# Fitting a minibinder to phosphopantetheine adenylyltransferase

This site on bacterial phosphopantetheine adenylyltransferase poses a problem of mixed chemistry. Its helices set oily side chains beside acidic ones, while neighbouring loops expose backbone groups and a lysine. A binder has to cover greasy surface without stripping water from polar groups and leaving them unpaired.

Target sequence: MKKKAVYAGSFDPPTNGHLYIIKRAAQLFDELDVAIGFNPVKQYTFSAPDRLALLRAVSKPYTNVTVGNLGNQLLVRYAQSIGARYVVRGIRSHDDYVFEHEIAMVMNKIAPEIEVVYMMPPAELAEVSSSLVKELWSADGAHDVVKQYVPDAVFEKMLQNKKTS

Starting minibinder, 84 residues: MSFRERLDRIEEILGGSGEDALERKRELEESDDDVDVHVERVDDDSFIFVVFLRDDKGREATLHFLVERDDGEVTVELLDVRPD

In silico complex, binder last:
């Protein structure tokens, strides 16, 4: 039986930490869907079309990866709709684990047929987050630093957005 | 406050005696500065509450609750939890 997973998040923007998880999950599962979500009360830095395009760009080397948009759907319903029985999450620290464990207990109650799989990036990627990237980008003189934390396609998009602002 | 304690508080507010969905949204947001709420009407007696949680470490989650009122009784069902 083929094993299909979903890796959902905001990806606002995708980072090298996200790319590591995509690569590893693509190696572990037969199929991987990388999906953006939408929360109507959250403000996003990158539009949904841009985030989808960026995910497609960074996932292109992996033939078993698809890019999806779950929108405001329930994650468990989205996973079911694409035949995914696994949800992949990244854990960067033991504090992340405590948070994710509590969520996994709730998700198991709601949808016991879905199994949560955690992956831990190496130490040098554990400090990377979309929030850190955005914070560094807004700081004077930090653009060179940002380049090392995001895939090339993401960095080029950030440069494009700066030219139009 | 742990995620479980925050979840319990949210369910208590959503299951309260108030009838106005916007009033429940206001109560949730007033009870916790790191909560934002969006309300969608499903029909005359039911609503979806989309609740966005943040913690002091920058972790985020989205919760979907179905809140139904039938003849004075209120039920609250957590439909989904989505970590970001």

All structures and binding outcomes here are computed, not measured. Each round compares one binder substitution with the reference, the best design so far.

## The binder's tail and first strand

Q: Round 1 tries Pro83→Ala. Is this variant predicted to bind better or worse than the reference?

A: Neither, so proline stays. Near the binder's C-terminus, alanine preserves the backbone hydrogen bond to target Arg89 and the contact with Ile103. Packing against Arg89 disappears, as do binder Arg82's links to target Leu70 and Gly71, at no evident cost.

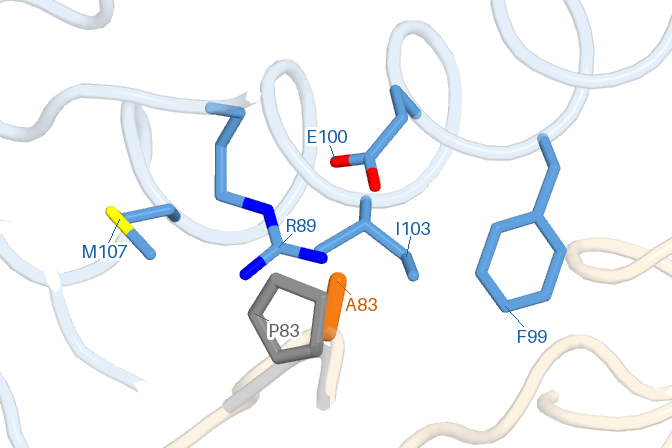
Pro83→Ala near target Arg89 and Ile103, with the old side chain gray, the new one orange and target residues blue. Throughout, dashed lines are the polar contacts of just the one model drawn; the text follows the consensus of the predictions, so the two can differ.

Q: Would Glu40→Asp, in round 2, be worth keeping?

A: Not especially; predicted binding barely changes, and it is set aside. Either acid on the binder's first strand only grazes target Asn72. Elsewhere, binder Asp84 gains hydrogen bonds to target Ser10, without apparent benefit.

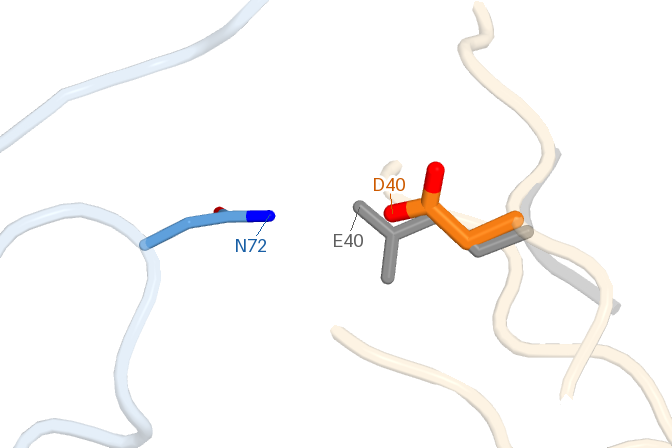
Glu40→Asp beside target Asn72.

## The target's acidic patch

Q: Would you expect round 3's Arg59→Ser to loosen the binder's hold?

A: Yes, the modelled hold loosens, and the reference stands. From the third strand, arginine lies against target Asp95, Asp96 and Phe99, forming a salt bridge with Asp96 and a hydrogen bond to Asp95's backbone. Serine retains only Phe99, probably because it is too short to reach the acids. A new contact between binder Lys57 and target Asp95 does not compensate.

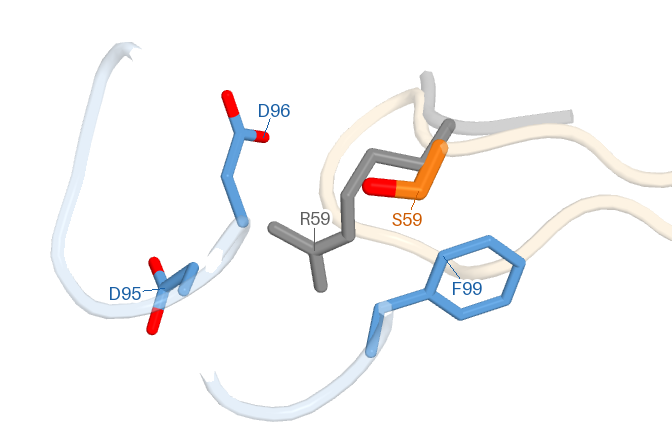
Arg59→Ser with target Asp95, Asp96 and Phe99.

## Where the binder's sheet meets the target's loops

Q: Suppose I order round 4's Phe52→Tyr variant. Should I expect better or worse binding?

A: About the same, by prediction, so phenylalanine remains. Both rings on the second strand rest against target Asn39, Val41 and Lys42, and the added hydroxyl finds no new partner there. The bonds from binder Asp84 to target Ser10 appear again.

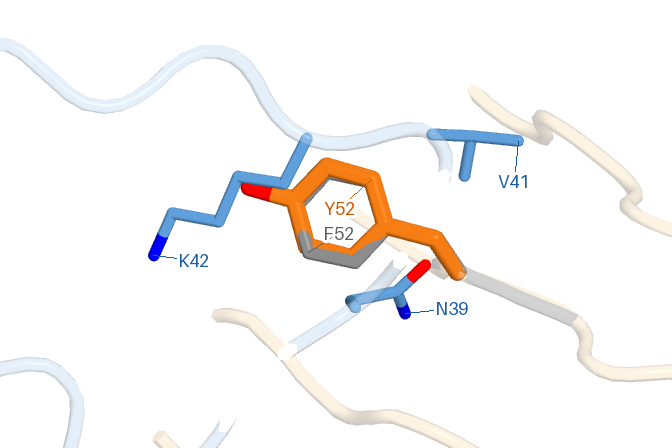
Phe52→Tyr against target Asn39, Val41 and Lys42.

Q: If round 5's Arg82→Met were adopted, would it earn its place?

A: Not really; computed binding hardly moves, and arginine is retained. On the fourth strand, methionine still touches target Leu75 but gives up Leu70 and the hydrogen bonds to the Phe38 and Gly71 backbones. Binder His64 also loses its bonds to target Asn72, while binder Asp84 gains those to Ser10.

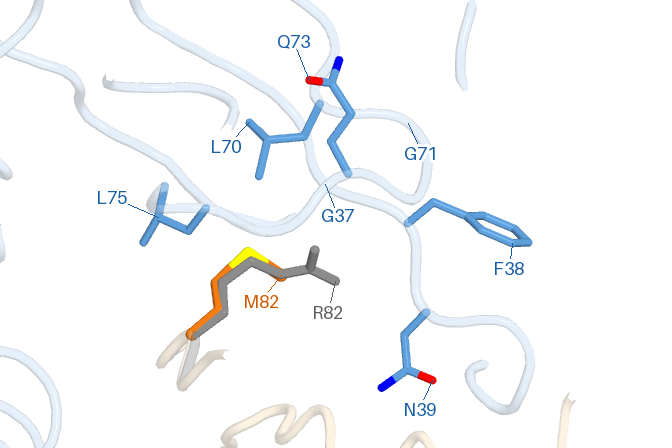
Arg82→Met among target Phe38, Leu70, Gly71 and Leu75.

Q: Does His38→Ile weaken the grip in round 6?

A: No, the predicted grip is unchanged, and so is the reference. This first-strand histidine contacts target Pro40, and isoleucine adds Val41. Other contacts shuffle: binder Thr62, for example, loses its hydrogen bond to target Asn39, while binder Asp84 again bonds to target Ser10. Gains and losses may cancel.

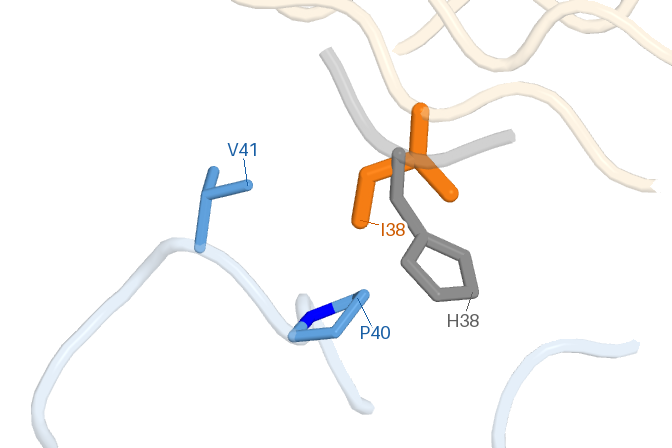
His38→Ile next to target Pro40 and Val41.

## Along and around the target's helical face

Q: Round 7 brings Arg4→Leu. Does it bind better or worse than the reference?

A: Better; predicted binding improves, and this becomes the reference. Arginine on the binder's first helix only brushes target Glu102, whereas leucine settles against it and makes a hydrogen bond through its own backbone. A snug fit seems more useful here than an opposite charge that scarcely engages. Binder Asp84 also nestles against target Ser10 and bonds to it, though those bonds brought no gain in earlier rounds.

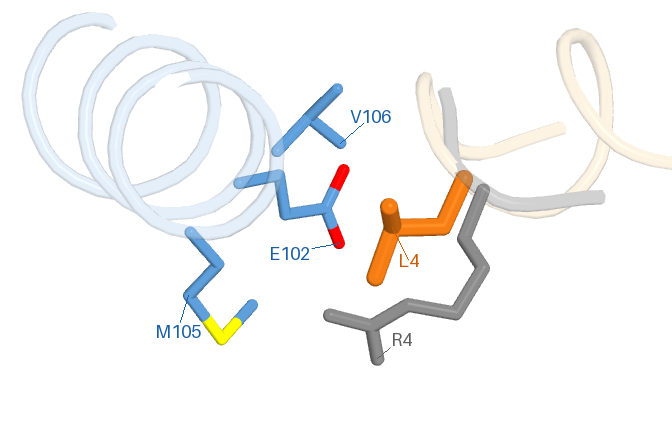
Arg4→Leu with target Glu102, Met105 and Val106.

Q: With Leu4 in the binder, is Pro83→Ala worth adopting in round 8?

A: Not especially; modelled binding stays level, and proline remains. Alanine again keeps the Ile103 contact and the backbone bond to target Arg89 while losing the packing against that arginine. Binder Arg82 lets go of the target's Gly71 and Gln73 backbones. The proline ring looks dispensable in both backgrounds.

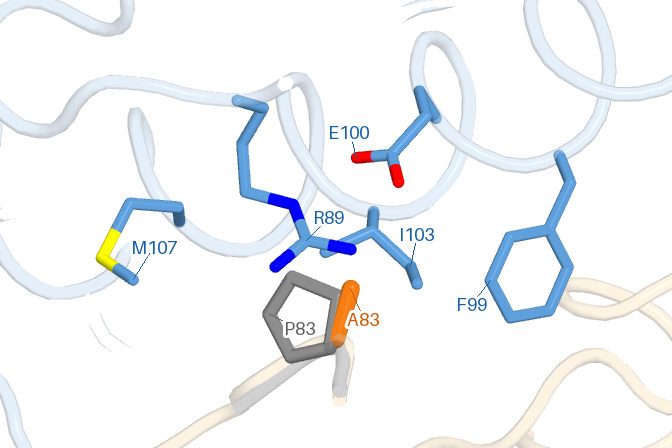
Pro83→Ala near target Arg89, Phe99 and Ile103.

Q: Would you expect Glu60→Asp to loosen the hold in round 9?

A: No, the computed hold is much the same, and glutamate stays. It forms a salt bridge from the third strand to target Lys42, whereas the shorter aspartate only skims Lys42 and Phe99. Perhaps the loss is tolerated because binder Asp84 also pairs with that lysine.

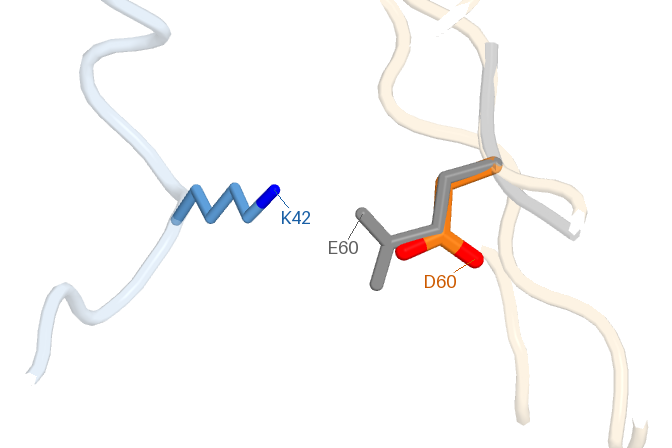
Glu60→Asp beside target Lys42.

Q: If I order round 10's Arg59→His variant, should it bind better or worse?

A: Better, according to the prediction, so His59 joins Leu4 in the reference. Histidine still covers target Asp95, Asp96 and Phe99. It trades the Asp96 salt bridge for a hydrogen bond and drops the bond to Asp95's backbone. Binder Val50 and Lys57 gain contacts with target Pro40 and Asp95, respectively. Together with the serine result, this suggests that filling the patch and supplying a polar partner matter more than a full positive charge.

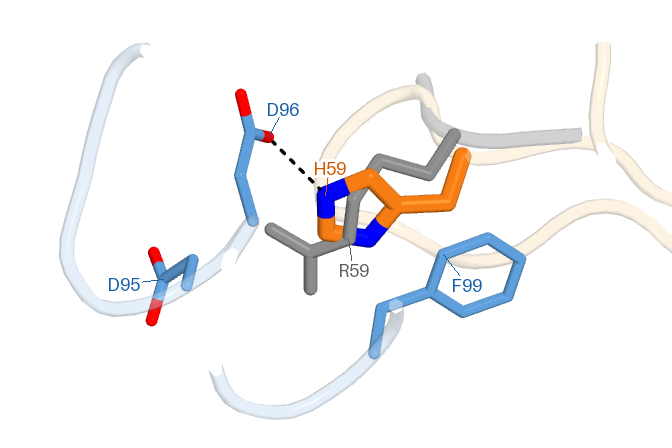
Arg59→His with target Asp95, Asp96 and Phe99.

## The binder's C-terminus and adjoining strands

Q: Would round 11's Asp84→Asn be worth keeping?

A: No, predicted binding declines, and it is dropped. The binder's terminal aspartate forms a salt bridge with target Lys42 and hydrogen bonds with Ser10 and Arg89. Asparagine keeps the bonds to Arg89 and Ser10's side chain but loses the salt bridge and the bond to Ser10's backbone. Binder Val50 also parts from target Pro40. Since the side chains are similar in size, the missing charge is the likely cause.

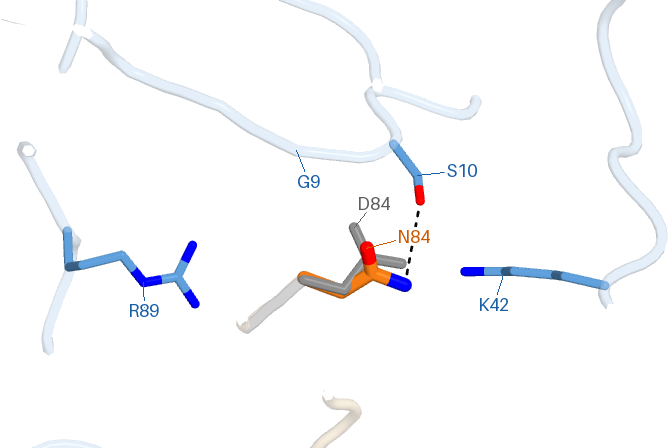
Asp84→Asn among target Gly9, Ser10, Lys42 and Arg89.

Q: Does Asp80→Leu slacken the binder's grip in round 12?

A: Yes, the modelled grip is far weaker, and aspartate stays. On the fourth strand, it sits against target Leu74 and Leu75 and hydrogen bonds to Leu75's backbone. Leucine loses all of this and touches Met107 instead. Binder Leu4 and Arg82 also lose bonds to target Glu102 and Phe38, respectively. Despite the oily surroundings, aspartate probably serves as a polar anchor that positions the strand, a job a hydrocarbon side chain cannot do.

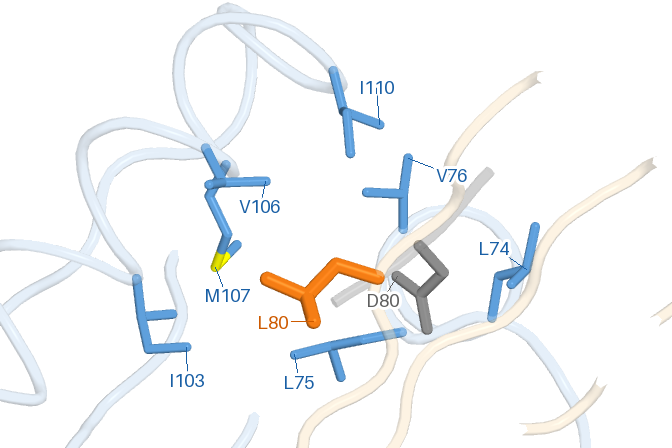
Asp80→Leu near target Leu74, Leu75 and Met107.

Q: Round 13 offers Arg82→Gln. Is binding better or worse with it?

A: Neither; it is predicted to be about equal, so the reference stands. Glutamine holds on to target Leu75 and Gln73's backbone while releasing Phe38, Leu70 and Gly71. Binder His64 again loses its bonds to target Asn72. As with methionine, arginine's wider network appears to add little.

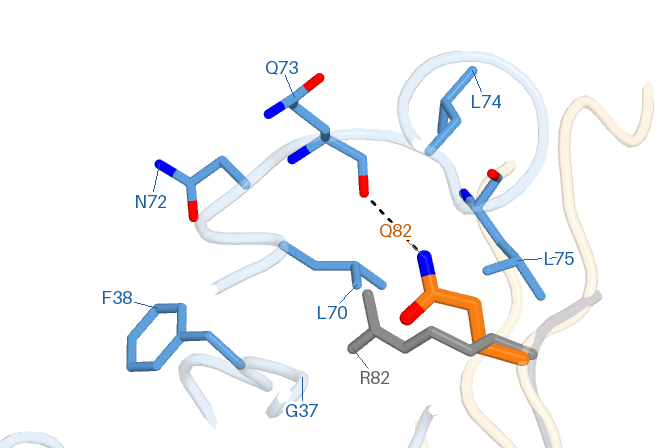
Arg82→Gln among target Phe38, Leu70, Gln73 and Leu75.

Q: If Val81→Met were adopted in round 14, would it pay off?

A: No, computed binding falls, and valine is retained. Both residues reach from the fourth strand to target Ile103, Val106 and Met107, so the local contacts do not explain the drop. Binder Asp84 does lose its backbone bond to target Arg89, hinting that the longer side chain may displace the tail.

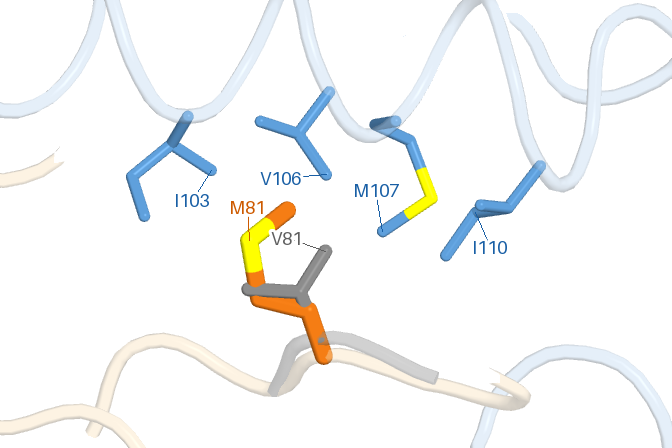
Val81→Met against target Ile103, Val106, Met107 and Ile110.

Q: Would you expect round 15's His64→Val to loosen the hold?

A: No, the predicted hold is essentially unchanged, and histidine stays. Valine on the third strand maintains contact with target Leu74 but cannot make histidine's hydrogen bonds to Asn72. Those bonds also vanish without an overall penalty in both binder Arg82 variants, so they probably contribute little.

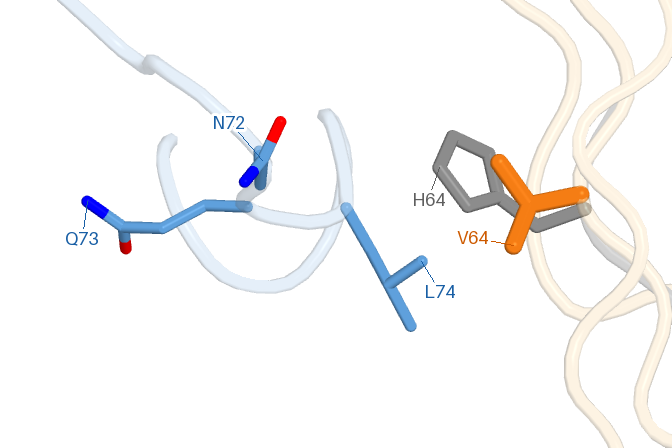
His64→Val beside target Asn72, Gln73 and Leu74.

## The whole interface

The best design carries Arg4→Leu and Arg59→His. It is predicted to bind far better than the starting design, and its interface is modelled with confidence.

Final sequence: MSFLERLDRIEEILGGSGEDALERKRELEESDDDVDVHVERVDDDSFIFVVFLRDDKGHEATLHFLVERDDGEVTVELLDVRPD

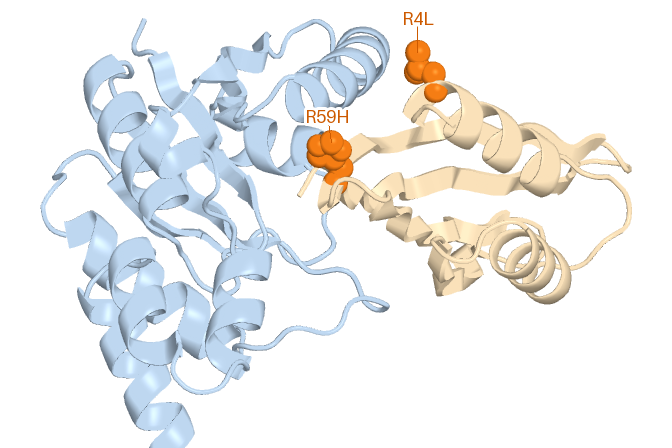
The final complex, with the target pale blue, the binder pale orange and the substituted side chains, Leu4 and His59, as orange spheres.

Along the target's helical face, the predictions favor a close fit: leucine at binder position 4 against target Glu102 and Met105, and histidine at binder position 59 across target Asp95, Asp96 and Phe99. Near the binder's C-terminus, they favor Asp80 bonded to target Leu75's backbone, a compact Val81 against the hydrophobic helix surface, and a negatively charged Asp84 beside target Lys42 and Ser10.

Binder positions 38, 40, 52, 60, 64, 82 and 83 tolerate the substitutions tried, with no predicted gain. The changes to avoid are shrinking position 59 to serine, lengthening 81 to methionine, neutralizing the side chain at 84 and, above all, replacing the aspartate at 80 with a greasy leucine.